# Substitutions in a minibinder against a PTS EIIA type-2 domain

The target is the PTS EIIA type-2 domain-containing protein from Gammaproteobacteria bacterium SG8_31.

Target sequence: MDIASIIEPSRVLRNVEARSKKHALDILSEMIAGADENLSQGEVFDSLIGREKVGCTAMPGGVAIPHGCIDGIDKIIGAFVKLGEPVDYDTPDEGPVDLMFAVVLPKSPGTDRKACLREIASMFEQPSFLRMLRNARSSRALYDMIKAQMTPQSASA

Starting binder: MITKEKLLERMKKEPYYKKYEKELEILLEFFEKLIKSGASDKEIRREYWRGMFWFQLVYVDNE

Predicted starting complex, target first:
């Protein structure tokens, strides 16, 4: 699975204004729906919200990975935002969320949903990566950083 | 100060708690060891949230 292919430059935005968790999810849903003309923003939103009701998708460090499964898509579709102001995510560390990677996944048996979510989550467990994302000066820089992180390359440091 | 009992109270609020009670007991033991090791409240909160997030990926999202 080529995890780097789940985002496009048009689905990575910096300084997004959202007034709440729900509003941020609505924005991300619109971004994801734009990737497939047969996919509505409402379908995406309902999928993400339905999953959130099962359990919060926030991680430590101000990160959330909202996700859901959708019938009728044949590939994984992701979107990323850096919020201009963090939103409350009802987290126990009282830290709000400003980095959100939303992803919708096909229900088909050929999709390794668990591997995809684990790879995304592992990427956002790295504090240096989170700092780099927060220091990005453009949406394109955000996209390039995420794409590079999702395309691992061995490097002698 | 965060205690095992406080974390269990929070765990019980999760909609999936009843279904995975036995598996969550194992995770709670990990948090208890972390508390007994002298970790700060901030570190315990961080590890709790991390552990519950990954628990969902393994058990809840696998349905």
């Amino acid at each position: 699975m080529d995890i780097a292919s789940i985002i496009e430059p048009s689905r990575v935005l910096r300084n997004v204004e959202a007034r709440s968790k729900k509003h941020a999810l609505d924005i991300l849903s619109e971004m994801i729906a734009g990737a497939d003309e047969n996919l509505s923003q409402g379908e995406v939103f309902d999928s993400l919200i339905g999953r959130e009701k099962v359990g919060c998708t926030a991680m430590p460090g101000g990160v959330a990975i909202p996700h859901g499964c959708i019938d009728g898509i044949d590939k994984i579709i992701g979107a990323f935002v850096k919020l201009g102001e963090p939103v409350d995510y009802d987290t126990p560390d009282e830290g709000p969320v400003d980095l959100m990677f939303a992803v919708v996944l096909p229900k088909s048996p050929g999709t390794d949903r668990k591997a995809c979510l684990r790879e995304i989550a592992s990427m956002f467990e790295q504090p240096s990566f989170l700092r780099m994302l927060r220091n990005a000066r453009s949406s394109r820089a955000l996209y390039d950083m995420i794409k590079a992180q999702m395309t691992p390359q061995s490097a002698s440091a | 100060m965060i205690t095992k009992e406080k974390l269990l109270e929070r765990m019980k609020k999760e909609p999936y708690y009843k279904k995975y009670e036995k598996e969550l007991e194992i995770l709670l033991e990990f948090f208890e060891k972390l508390i007994k090791s002298g970790a700060s409240d901030k570190e315990i909160r961080r590890e709790y949230w991390r552990g519950m997030f990954w628990f969902q990926l393994v058990y809840v999202d696998n349905e």

Every structure and binding effect described here is predicted by computation, not measured.

## The binder's third helix and the loop at position 14

The first design changes R to W at position 46 and Q to P at position 56. Binder R46 rests on target P60, while binder Q56 lies against target G55 and hydrogen-bonds to R51 and the C56 backbone. The pair scores below the starting design, which remains the incumbent. No reliable pose emerges, but proline cannot keep glutamine's hydrogen bonds and probably strains the helix.

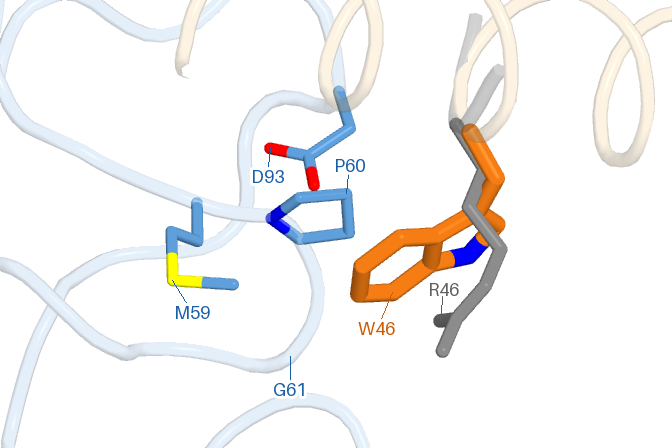
R to W at position 46, overlaid on the earlier pose, with the old side chain gray, the new one orange and target M59, P60 and D93 blue. These views use one predicted model apiece and draw its polar contacts as dashes; the text follows the consensus of the predictions, so the two can differ.

Next come E to Q at position 14, which grazes target V54 and G55, and D to Y at position 61. The aspartate forms a salt bridge with target R51, hydrogen-bonds to H67 and touches L117. Predicted binding is greatly reduced. The binder cannot be placed with confidence; I suspect the lost charge pair, though either substitution could contribute.

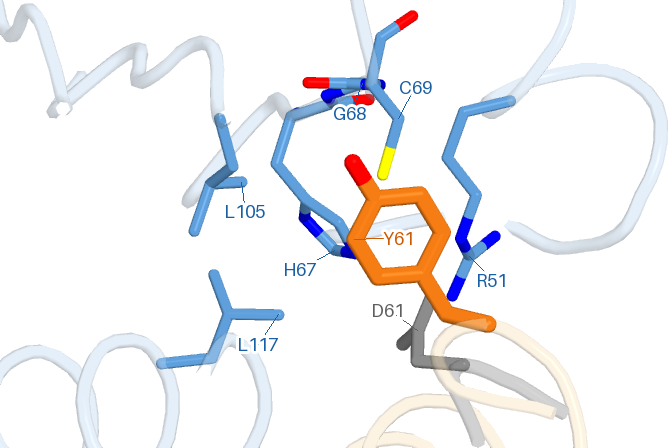
D to Y at position 61, overlaid on the earlier pose, near target R51, H67 and L117.

E to Q at position 14 returns, now with Y to F at position 48, which has no stable target contact. Predicted binding is essentially unchanged, and the incumbent stays. Binder Q14 still brushes target V54 and G55, and binder F48 finds no partner, although binder Q56 loses its hydrogen bond to target R51. This tolerance points toward position 61 as the previous design's problem.

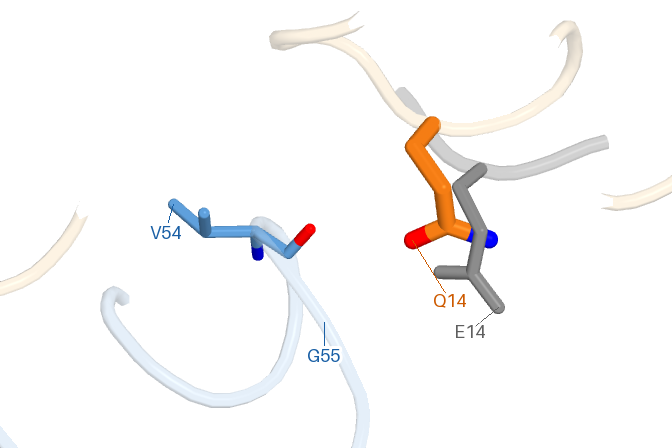
E to Q at position 14, beside target V54 and G55.

Q to P at position 56 is then made alone, replacing the side chain that meets target R51, G55 and C56. This design is expected to be a much weaker binder. It has no dependable pose, consistent with losing both side-chain hydrogen bonds and a helical backbone NH. Why the drop was smaller alongside binder W46 is unclear.

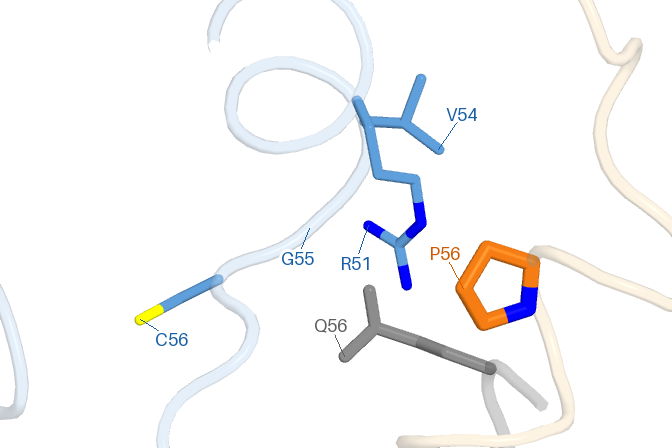
Q to P at position 56, with target R51, G55 and C56.

## Along the target helix from K114 to E125

The next substitution is W to Y at position 54, where the indole lies across target R118, A121 and E125 and hydrogen-bonds to E125. It is predicted to improve binding greatly, and this design becomes the incumbent. Tyrosine keeps those contacts and adds a hydrogen bond to the target's S122 backbone. Elsewhere, binder Y16 gains contact with target G55, and binder R46 bonds to the target's E125 backbone. The smaller ring and its hydroxyl may let the helices seat together better.

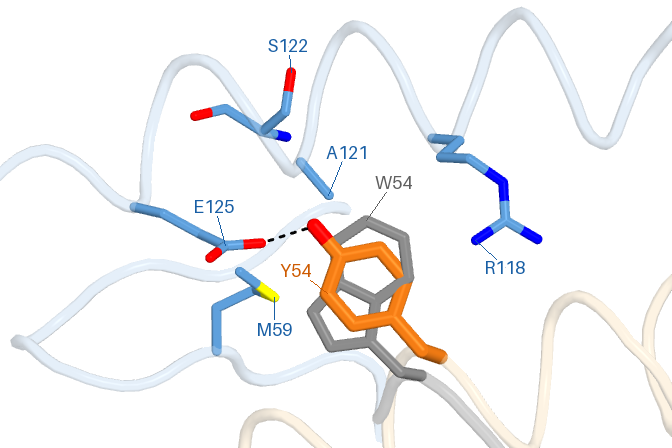
W to Y at position 54, facing target R118, A121, S122 and E125.

On that background, Y to W at position 54 is combined with L to Y at position 57, whose leucine nestles against target L117 and R118. The result scores far below the incumbent, with no trustworthy pose. Undoing the previous gain could explain much of this, so any crowding by binder Y57 remains conjecture.

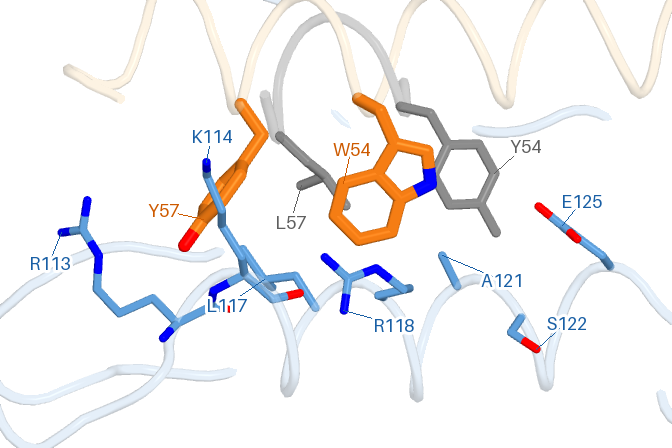
Y to W at position 54 and L to Y at position 57, along target L117, R118, A121 and E125.

V to D at position 58 replaces a residue that only skims target K114 and R118. Predicted binding falls sharply. No convincing complex shows a salt bridge to those basic neighbours. Aspartate is a poor helix former and costly to desolvate, which may outweigh any attraction.

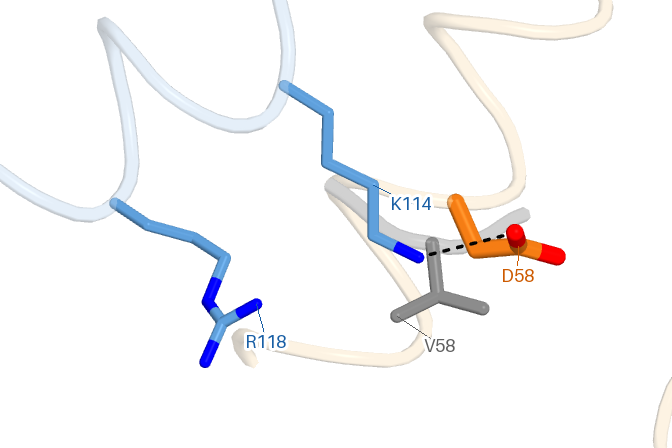
V to D at position 58, near target K114 and R118.

## The ends and centre of the binding helix

Another design changes R to Q at position 45 and V to Y at position 60. The arginine contacts target D93 and bonds to its backbone; the valine lightly touches target R51 and V54. Together the substitutions are predicted to impair binding severely. Yet binder Q45 keeps the arginine's contacts and binder Y60 leans on target V54. Binder Y16 loses its contact with target G55, but that hardly explains so large a drop.

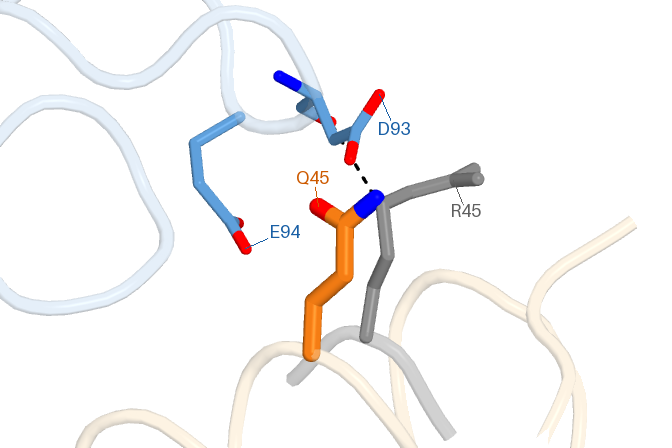
R to Q at position 45, beside target D93 and E94.

D to Y at position 61 now appears alone, replacing the partner of target R51 and H67. The design scores far below the incumbent and yields no credible pose. A compact carboxylate seems well matched to this arginine and histidine, whereas a bulky neutral ring cannot form the salt bridge.

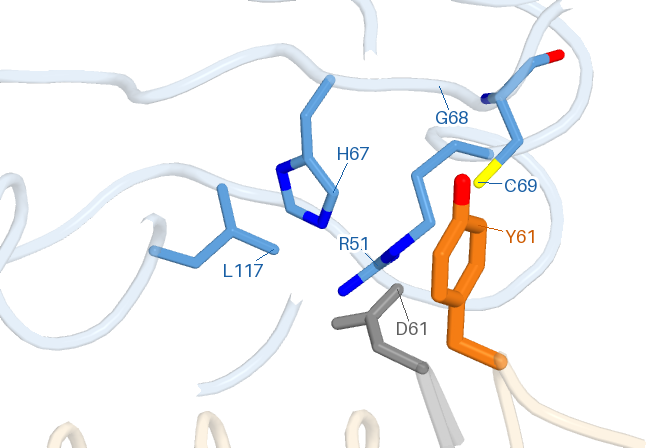
D to Y at position 61, with target R51, H67 and L117.

F to V at position 53 alters the residue seated among target T57, M59, I65 and A121. A much weaker binder is expected. Its placement is uncertain, but valine is probably too short to fill this largely hydrophobic pocket, and its branching suits a helix poorly.

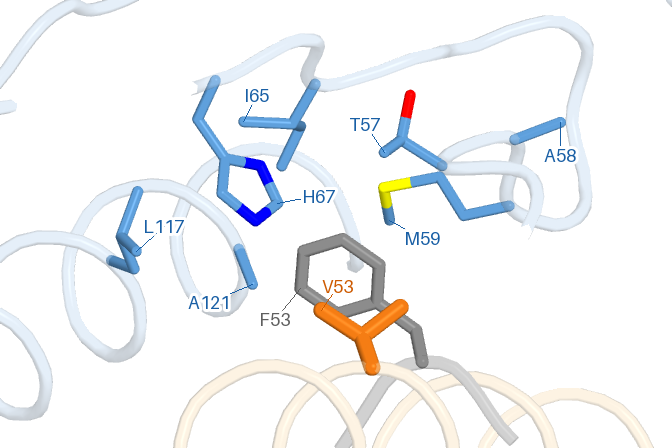
F to V at position 53, among target T57, M59, I65 and A121.

With V to W at position 60, the light contact with target R51 and V54 is revisited. Predicted binding is greatly reduced, and no pose is secure. Both designs with an aromatic residue here fare badly, suggesting limited room, although the tyrosine came with another substitution.

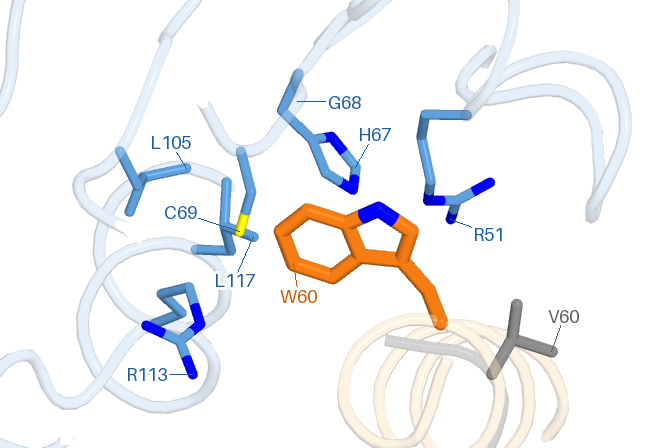
V to W at position 60, near target R51, H67 and L117.

R to L at position 46 is paired with L to E at position 57. The arginine touches target P60 and the E125 backbone, and the leucine covers target L117 and R118. This combination is predicted to impair binding heavily. With no reliable structure, I can only infer that a charge against target L117 is unfavourable; losing the arginine's hydrogen bond may matter too.

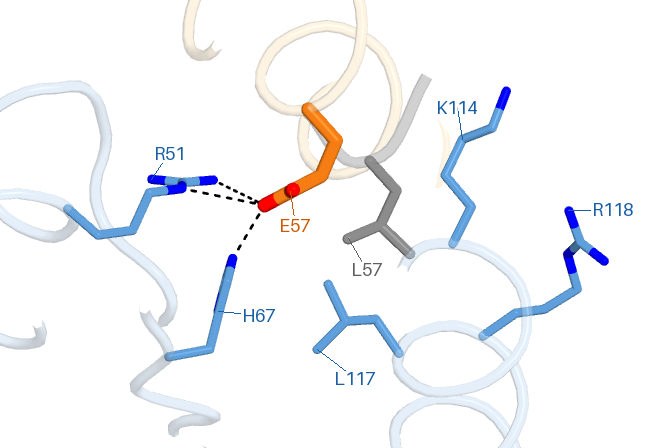
L to E at position 57, facing target K114, L117 and R118.

The following design changes E to F at position 14 and D to L at position 61. In this incumbent the glutamate bonds to the target's C56 backbone, and the aspartate still engages target R51 and H67. It is expected to be a far weaker binder, and its pose is unresolved. Leucine, like tyrosine, lacks the charge that position 61 appears to need, but the phenylalanine may share the blame.

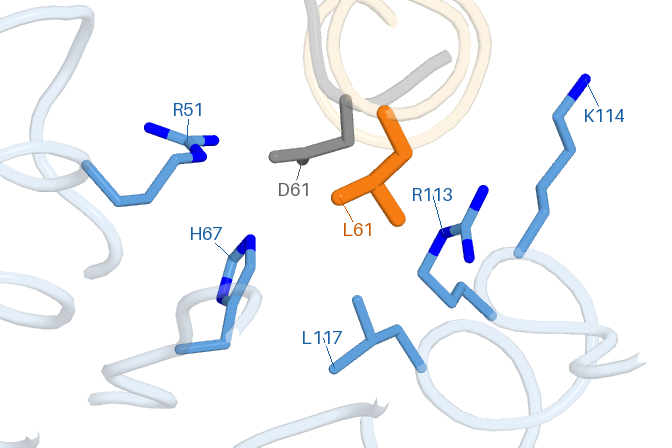
D to L at position 61, with target R51, H67 and L117.

## The binder's tail and the surface around target P60

Y to F at position 48 is now combined with E to Q at position 63. Neither original residue holds a steady contact with the target. Predicted binding is improved, and both substitutions pass into the new incumbent. Binder F48 still has no stable partner, while binder Q63 just reaches target R113. These contacts do not explain the gain, and neither substitution is tested alone.

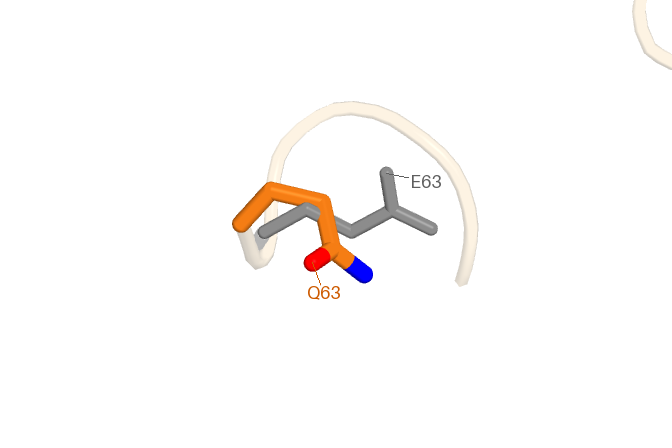
E to Q at position 63, with no target residue near enough to draw.

W to G at position 49 removes an indole that lies against target C56, P60, T91 and E94. The design scores about level with the incumbent and is not kept. Glycine only grazes target A58, P60 and P92, and binder R45 loses its hydrogen bond to target D93. However, binder K6 gains a salt bridge with target E94, and binder R10 and F48 settle against target P92, which may compensate.

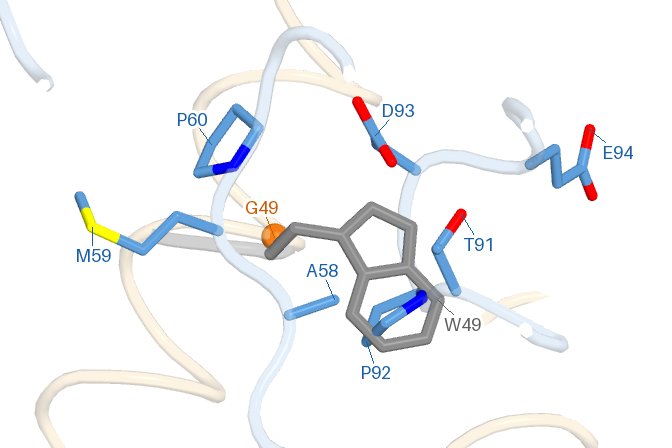
W to G at position 49, near target P60, T91, P92 and E94.

R to H at position 50 comes with Y to K at position 54. The arginine touches target P60 and forms a salt bridge with E125; the tyrosine lies on target R118, A121 and E125, hydrogen-bonding to the glutamate. Predicted binding is much reduced. Binder H50 keeps the packing without the salt bridge, while binder K54 pairs with target E125 but loses the ring's contacts. A relocated charge pair apparently cannot replace what the two original residues provide.

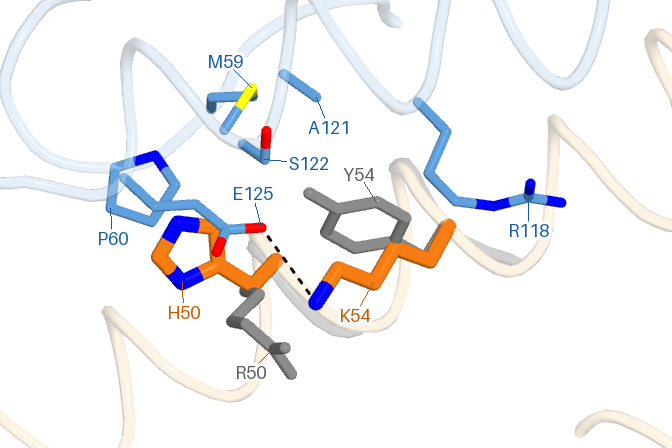
Y to K at position 54 and R to H at position 50, with target P60, R118, A121 and E125.

## The whole interface

The best design carries W to Y at position 54, Y to F at position 48 and E to Q at position 63. It scores far above the start, and its interface is predicted with confidence.

Final binder: MITKEKLLERMKKEPYYKKYEKELEILLEFFEKLIKSGASDKEIRREFWRGMFYFQLVYVDNQ

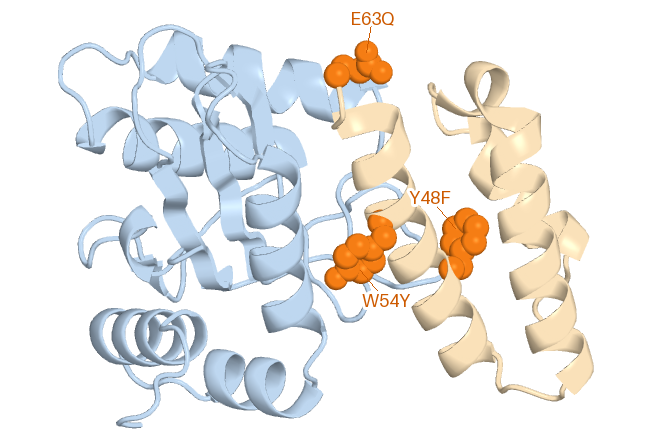
The final complex, with the target pale blue, the binder pale orange and side chains that differ from the start as orange spheres.

The predictions favor a binder helix with a hydrophobic centre and specific polar contacts on either side. Position 53 suits a large nonpolar ring against target M59, I65 and A121, and position 57 appears to suit leucine against target L117 and R118. At position 54, tyrosine in place of tryptophan gives the clearest gain. Its packing and its bond to target E125 persist in the final model, though its bond to target S122 does not.

Around that centre, the models favor aspartate at 61 for target R51 and H67, and glutamine at 56 for target R51 and the C56 backbone. Arginine at 50 probably helps by pairing with target E125. Binder W49 seems replaceable despite its broad contact. The choices to avoid, on these predictions, are proline at 56, a small side chain at 53, aspartate at 58, a bulky aromatic at 60 and loss of the carboxylate at 61.